# A nanobody against a Chloroflexota HAD family hydrolase

The target was a HAD family hydrolase from a Chloroflexota bacterium: MNVFFDVDYTILAMDGSLRPRTHEVFQEIKDRGHDLYIWSGVGLRHAEVRQHKLEPYVSDIFVKPLGKFETALTTLRIPVTPDFVIDDYPEIVYAFGGFAVKAYYLPNLLDRELDKVLQAILDFAAEGHSSDPGYCAKHNPS

The starting nanobody, numbered sequentially rather than by an antibody scheme, was: DVQLVESGGGLVQPGGSLRLSCAASESIYSREPIAWYRQGPGEQRELVAVIPGPDEQLYADSVKGRFTISRDNAKNMVYLLMSNLRPEDTAVYYCNRDRMQPWGQGTQVTVSS

Backbone model:
């Protein structure tokens, strides 16, 4: 599957610190044979990926669409179709399917939201859905 | 384009209170996260409190129960009410919308007998 992660408030707190379990969850997603992508509405986030040593997990980095999701991939020249999107902004998750995370503003070493994301990815890959309240089926069927 | 200016710092006794102000040069959207940070002598800047939107306030464990963040959108102001101050709260305090924005001058808080 093509798994897309947002950056701010999804894997980075307001001060730029990394959300707990990011390395472990990214490694597991990769070990399960999925491709992992990073995108952000504020631009290409190569510096943040490098700062947190996430390069081994990341297949590519894109600018995230902020609307017009039906044509957004073509407009932004994104050659990869998202299969599962992780974001604190629910509208993009509804558009593509995935997991709407609780926003990570303040560093919290006890935060385990990404473990729930991992389980939802595994359930979706095996069964086509997840029972987690954060999971959202794609709202844009033809 | 929006500038944030800190004020209200000073010298205070342990157990005392201060209210810091963060003035915006323009209207701030009420759902934009605003935060207070602090930097003590020889220390890294640390996040103290966040107001992500109109109905939510978040605090670092070191200040929870003693500090209160609030927002007045009509005045373009964010406040940090600090109560029961301790010597370890001594720092320059900054407000910011995003860690990528330029930092202001900050306001010095000194808690000393």
């Amino acid at each position: 599957m093509n798994v897309f992660f947002d950056v701010d408030y999804t894997i980075l707190a307001m001060d730029g610190s990394l959300r707990p379990r990011t390395h472990e969850v990214f490694q597991e997603i990769k070990d399960r044979g999925h491709d992992l992508y990073i995108w952000s509405g504020v631009g290409l986030r190569h510096a943040e990926v490098r700062q947190h040593k996430l390069e081994p997990y990341v297949s590519d980095i894109f600018v995230k669409p902020l609307g017009k999701f039906e044509t957004a991939l073509t407009t932004l020249r994104i050659p990869v179709t998202p299969d599962f999107v992780i974001d604190d902004y629910p509208e993009i998750v509804y558009a593509f399917g995935g997991f709407a995370v609780k926003a990570y503003y303040l560093p919290n070493l006890l935060d385990r939201e990404l473990d729930k994301v991992l389980q939802a990815i595994l359930d979706f890959a095996a069964e086509g859905h997840s029972s987690d309240p954060g999971y959202c089926a794609k709202h844009n069927p033809s | 384009d929006v500038q944030l200016v800190e004020s209200g710092g000073g010298l205070v006794q342990p157990g005392g209170s201060l209210r810091l102000s963060c003035a915006a040069s323009e209207s701030i959207y009420s759902r934009e996260p605003i935060a207070w940070y602090r930097q003590g002598p020889g220390e890294q800047r640390e996040l103290v409190a966040v107001i992500p939107g109109p109905d939510e306030q978040l605090y670092a464990d070191s200040v929870k129960g003693r500090f209160t963040i609030s927002r007045d959108n009509a005045k373009n102001m964010v406040y940090l009410l600090m109560s029961n101050l301790r010597p370890e709260d001594t720092a320059v305090y900054y407000c910011n919308r995003d860690r990528m924005q330029p930092w202001g001058q900050g306001t010095q808080v000194t808690v000393s007998s």

All structures here were computed, and every judgement of binding came from a predicted interface score, not a measurement.

## The CDR2 edge and CDR3 position 99

The first variant put valine in place of the binder's Leu58 and arginine in place of Tyr59, both in CDR2, and scored below the starting design. Leu58 had rested against target Tyr105 and Leu106, while Tyr59 only grazed Leu106. The variant could not be placed reliably. The shorter valine may have reached that hydrophobic patch less well, but the two changes were not separated.

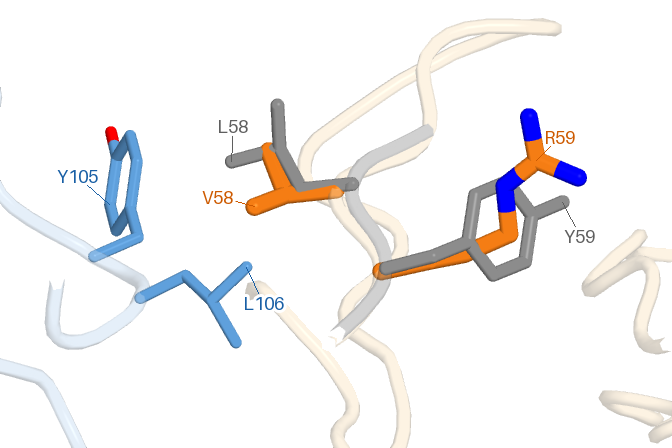
Valine for Leu58 and arginine for Tyr59 are overlaid on the earlier pose near target Tyr105 and Leu106, with old side chains gray, new ones orange and target residues blue. The close-ups each come from a single predicted structure, whose polar contacts are dashed; the text goes by what most predictions agree on, which may be fewer bonds.

Glycine in place of Arg99, in CDR3, also ranked lower than the start. The arginine had formed salt bridges with target Asp8 and Glu48 and lain against Asp15 and Gly16, though close to the like charge of Arg45. Glycine has no side chain to supply those contacts, and its binding mode was uncertain.

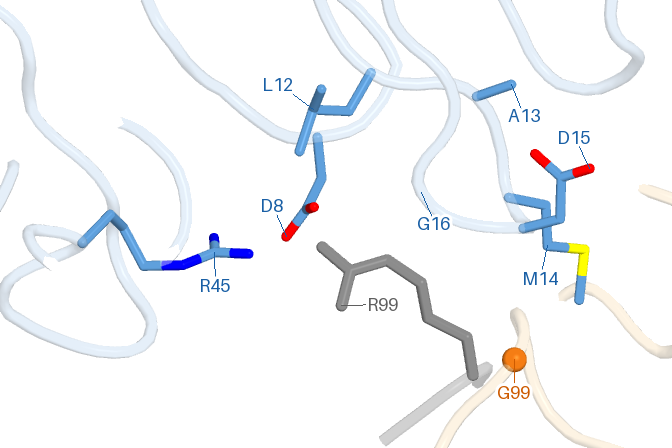
Glycine for Arg99 is overlaid on the earlier pose near target Asp8, Asp15, Gly16 and Arg45.

With tyrosine in place of Arg99, the modelled interface improved greatly, and this became the best design so far. Tyr99 kept the packing on target Asp15 and Gly16, hydrogen-bonded to Arg45 and Glu48, and made a backbone-to-backbone hydrogen bond with Met14. The binder's Met100 also settled against Arg45. A neutral hydroxyl can both donate and accept hydrogen bonds, which probably suited this mixture of charges better than arginine did.

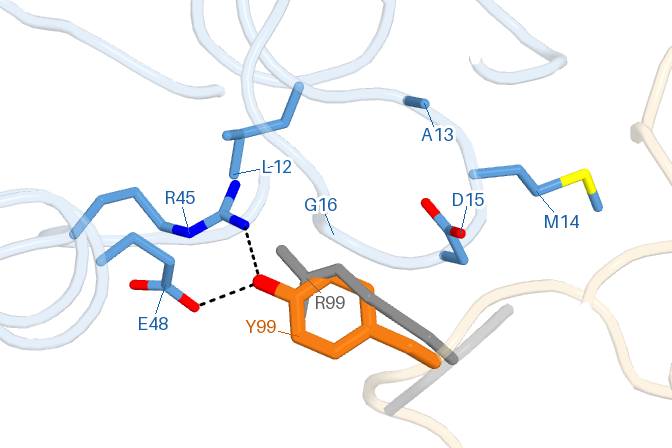
Tyrosine for Arg99 is shown with target Met14, Asp15, Gly16, Arg45 and Glu48.

Valine in place of Leu58, together with asparagine in place of Tyr99, scored far below that design. Leu58 had packed on target Tyr105, and Tyr99 had stretched from Met14 to Arg45 and Glu48. Both replacements were smaller, and no dependable pose emerged. The loss could not be assigned to either alone.

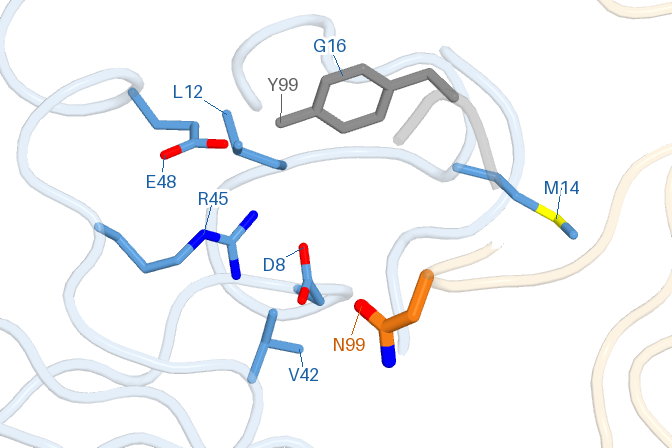
Asparagine for Tyr99 is overlaid on the earlier pose near target Met14, Gly16, Arg45 and Glu48.

## CDR1 and CDR3 around target Met14

The next variant had leucine in place of both Pro33 and Ile34 in CDR1, and isoleucine in place of Met100 in CDR3. It was far inferior by the score. Pro33 had nestled against target Tyr9, Met14 and Tyr105, Ile34 had brushed Met14, and Met100 had lain on Val42 and Arg45. All the replacements were hydrophobic, yet the complex could not be modelled with confidence.

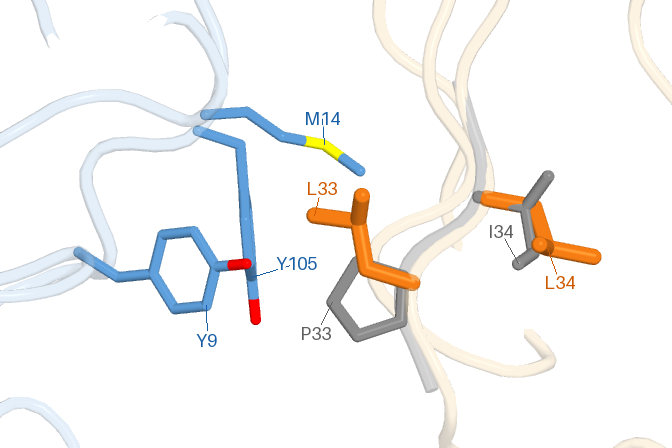
Leucines for Pro33 and Ile34 are overlaid on the earlier pose near target Tyr9, Met14 and Tyr105.

When glutamate stood in place of Tyr99, the modelled interface deteriorated sharply, and the binder's position became uncertain. A carboxylate might have paired with target Arg45, but it would also have approached the acidic Asp15 and Glu48. Repulsion and the loss of the ring were both plausible causes.

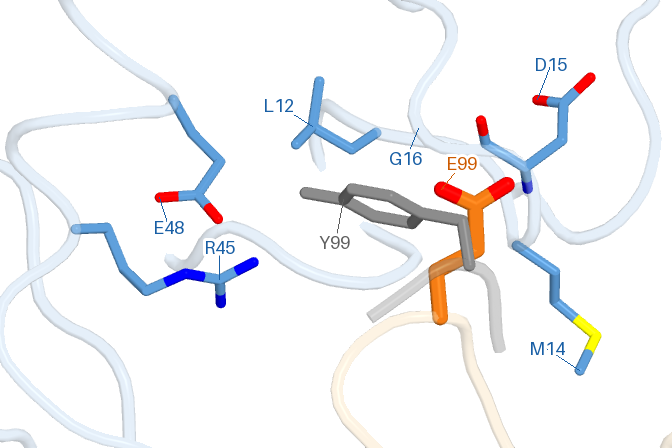
Glutamate for Tyr99 is shown with target Met14, Asp15, Arg45 and Glu48.

Leucine in place of Pro33, now alone, ranked far lower than the best design so far. No reliable pose replaced the one in which proline met target Tyr9, Met14 and Tyr105. This change was thus enough by itself to cause a large loss. Proline's compact ring probably fitted where leucine was too bulky, and it may also have held the loop in shape.

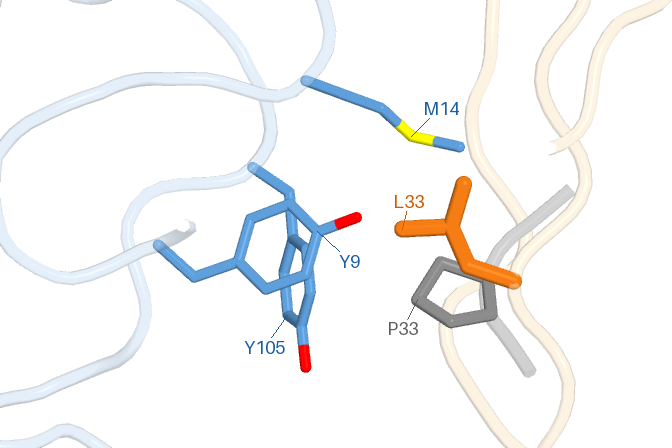
Leucine for Pro33 is overlaid on the earlier pose near target Tyr9, Met14 and Tyr105.

Valine in place of Tyr99 likewise scored far below the best design so far. It still touched target Asp15, but the packing on Gly16 and the hydrogen bonds to Met14, Arg45 and Glu48 were gone. A short, nonpolar branch apparently could neither cover this surface nor reach its charged groups.

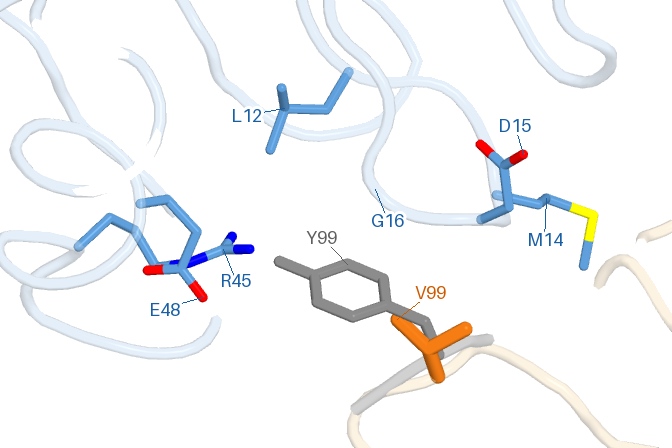
Valine for Tyr99 is shown with target Asp15, Gly16, Arg45 and Glu48.

Histidine in place of Tyr99 was inferior by the score too, though less severely. It preserved the backbone pairing with target Met14 and the packing on Asp15 and Gly16. Its other hydrogen bonds, however, went to the backbone of Met14 and Gly16 instead of to Arg45 and Glu48. The comparison suggested that a flat ring supplied part of tyrosine's advantage, and the more distant hydroxyl added to it.

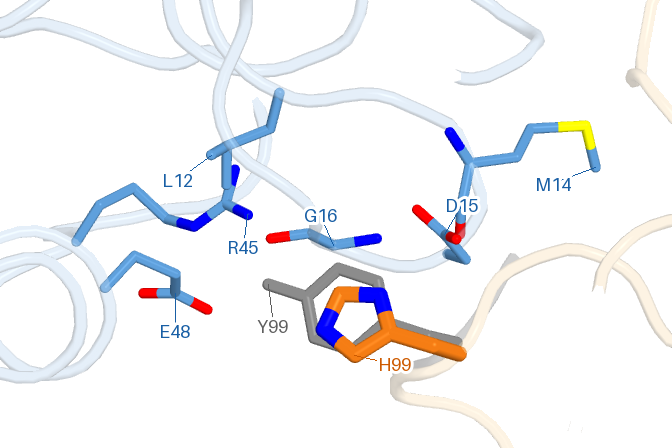
Histidine for Tyr99 is shown with target Met14, Asp15, Gly16, Arg45 and Glu48.

A variant with isoleucine in place of Pro33, tyrosine in place of Asp98 and tryptophan in place of Met100 ranked far lower. It enlarged the residues that had packed around target Met14 and against Val42 and Arg45, as well as Asp98, which had only skimmed Tyr9 and Met14. Its placement was unresolved. Crowding was possible, although losing the proline might have sufficed.

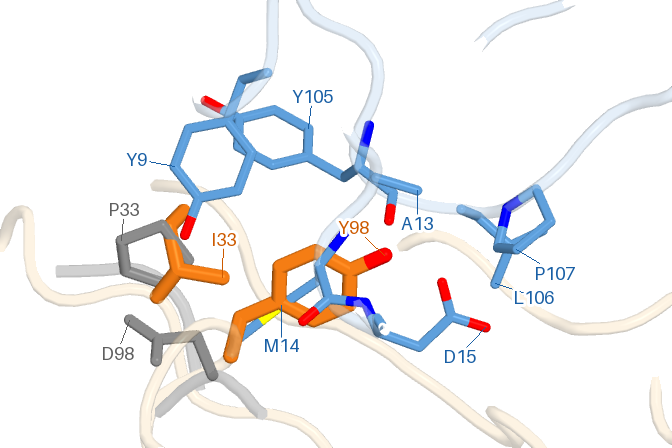
Isoleucine for Pro33 and tyrosine for Asp98 are overlaid on the earlier pose near target Tyr9, Met14 and Tyr105.

## The face toward target Tyr105

Alanine in place of Pro52, in CDR2, scored above the best design so far and was carried forward with Tyr99. Alanine packed on target Tyr105 just as proline had, while the binder's framework Leu47 gained contact with Met14. A smaller, less constrained residue may have let this face settle more closely.

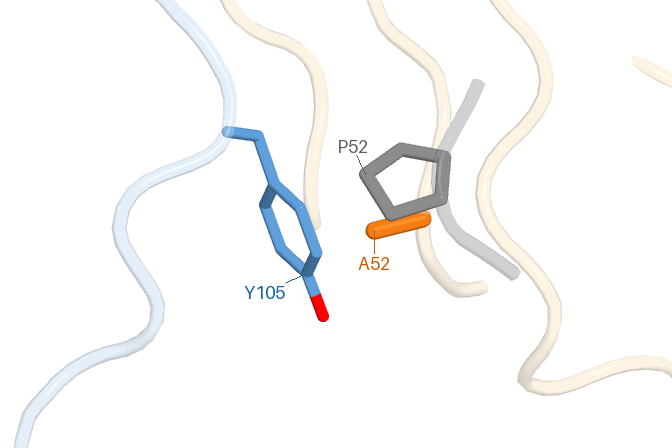
Alanine for Pro52 is shown with target Tyr105.

With isoleucine in place of Pro33 and asparagine in place of Tyr99, the modelled interface deteriorated greatly. The variant gave up the proline beside target Tyr9, Met14 and Tyr105 and the tyrosine that reached Arg45 and Glu48, and it found no convincing pose. The result agreed with earlier variants at both positions without separating their effects.

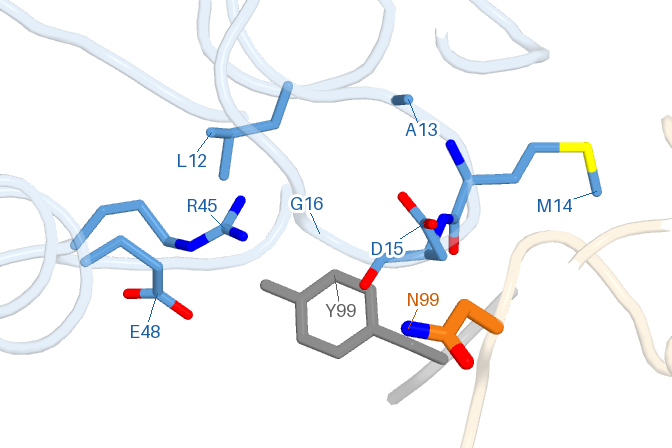
Asparagine for Tyr99 is overlaid on the earlier pose near target Met14, Asp15, Arg45 and Glu48.

Serine in place of Glu56, in CDR2, ranked lower than the best design so far. Both side chains made only glancing contact with target Tyr105, so the contacts did not explain the loss.

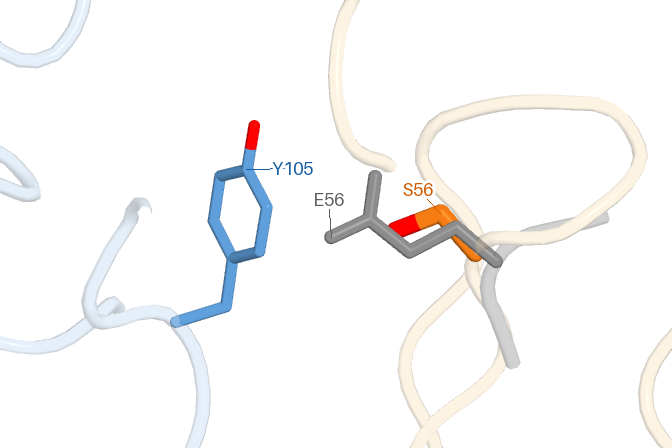
Serine for Glu56 is shown with target Tyr105.

## The loops and the site near target Asp8 and Tyr9

Proline in place of Gly53 in CDR2, combined with asparagine in place of Asp98 in CDR3, was superior by the score, and both changes were kept. Position 53 had no lasting contact with the target before or after. Asn98 hydrogen-bonded to target Tyr9, which aspartate had scarcely reached, while the binder's Leu47 lost its contact with Met14. Removing a negative charge near target Asp8 may have helped, as may stiffening CDR2, but neither change was tested alone.

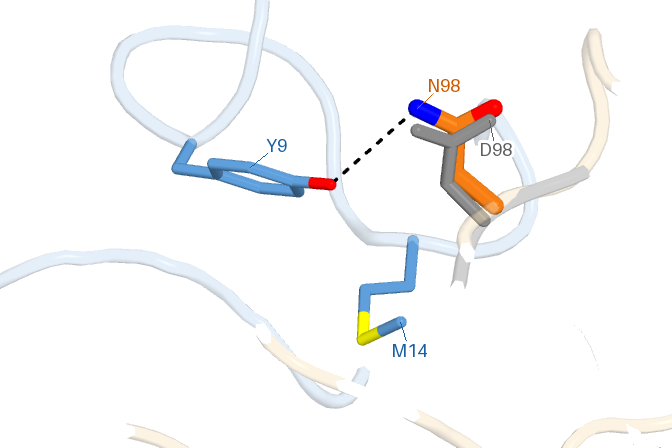
Asparagine for Asp98 is shown with target Tyr9 and Met14.

Arginine in place of Met100 scored about level with the best design so far and was not retained. It kept the packing on target Val42 and gained a salt bridge with Asp8. However, it brought positive charge close to Arg45, on which methionine had rested, and the binder's Asn98 lost its hydrogen bond to Tyr9. The gains and costs seemed to cancel.

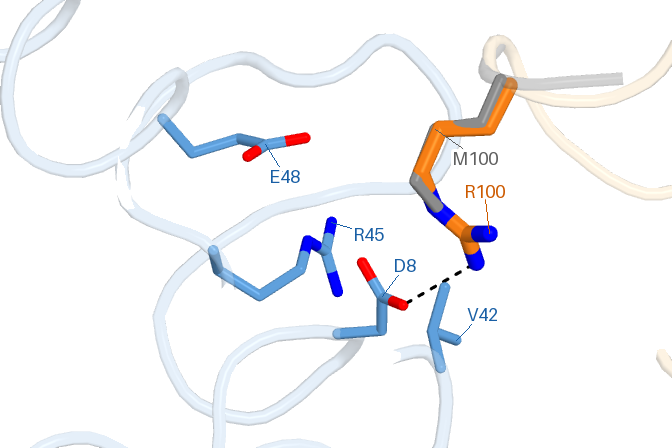
Arginine for Met100 is shown with target Asp8, Val42, Arg45 and Glu48.

Phenylalanine in place of Tyr29 and tyrosine in place of Glu32, both in CDR1, together with asparagine in place of Met100, ranked higher, and all three were kept. Neither CDR1 position made steady contact before or after, and Asn100 only brushed target Asp8, Val42 and Arg45. Elsewhere, the binder's Asn98 moved its hydrogen bond from Tyr9 to Asp8 and packed on Tyr9, and Leu47 regained Met14. Binder Tyr37 lost its packing on Asp15, as did Val50 on Leu106. The benefit may have come from this resettling, and no single change could be credited.

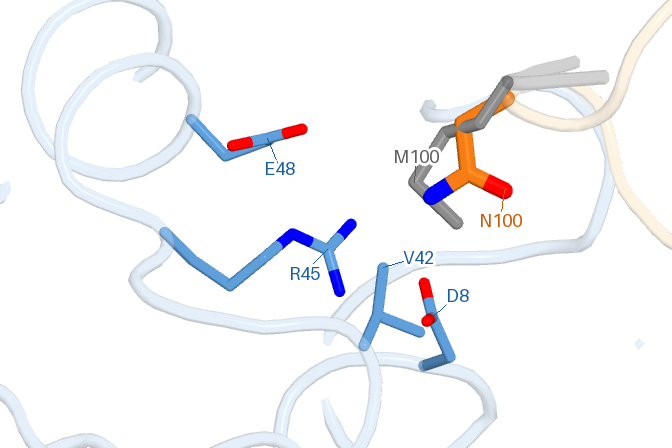
Asparagine for Met100 is shown with target Asp8, Val42, Arg45 and Glu48.

## The assembled interface

That last variant was the best overall, scoring far above the start with a confidently predicted interface. It carried Phe29, Tyr32, Ala52, Pro53, Asn98, Tyr99 and Asn100.

Its sequence was: DVQLVESGGGLVQPGGSLRLSCAASESIFSRYPIAWYRQGPGEQRELVAVIAPPDEQLYADSVKGRFTISRDNAKNMVYLLMSNLRPEDTAVYYCNRNYNQPWGQGTQVTVSS

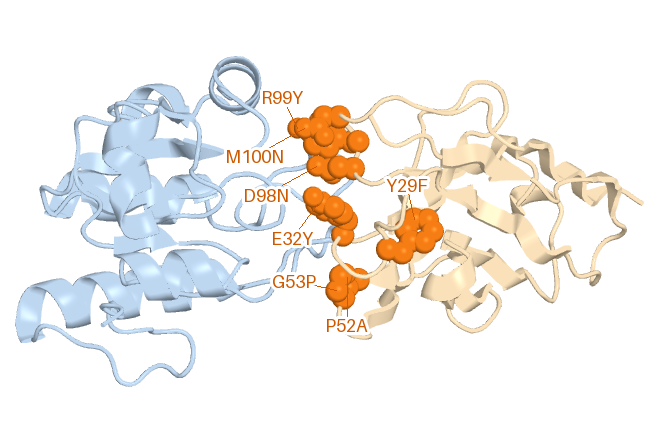
The final complex is shown with the target pale blue, the binder pale orange and the side chains that differ from the start as orange spheres.

The predictions favored a snug, largely hydrophobic face around target Met14, Tyr105 and Leu106. Binder Pro33, Ala35, Tyr37, Leu47 and Val50 surrounded Met14, with Tyr37 also hydrogen-bonding to its backbone. A small alanine at 52 lay against Tyr105, and Leu58 covered both Tyr105 and Leu106.

In CDR3, they favored tyrosine at 99, whose ring covered target Asp15 and Gly16 and whose hydroxyl could reach Arg45 and Glu48. Beside it, the preferred designs had a neutral amide at 98 facing Asp8 and Tyr9, and the backbone of binder Arg97 bonded to Tyr9 in the final model. Position 100 was more tolerant, and a salt bridge there brought no net gain.

The predictions disfavored larger aliphatic residues at 33, short or charged side chains at 99, and serine at 56. Valine at 58 was also suspect, although it was only tried alongside other changes.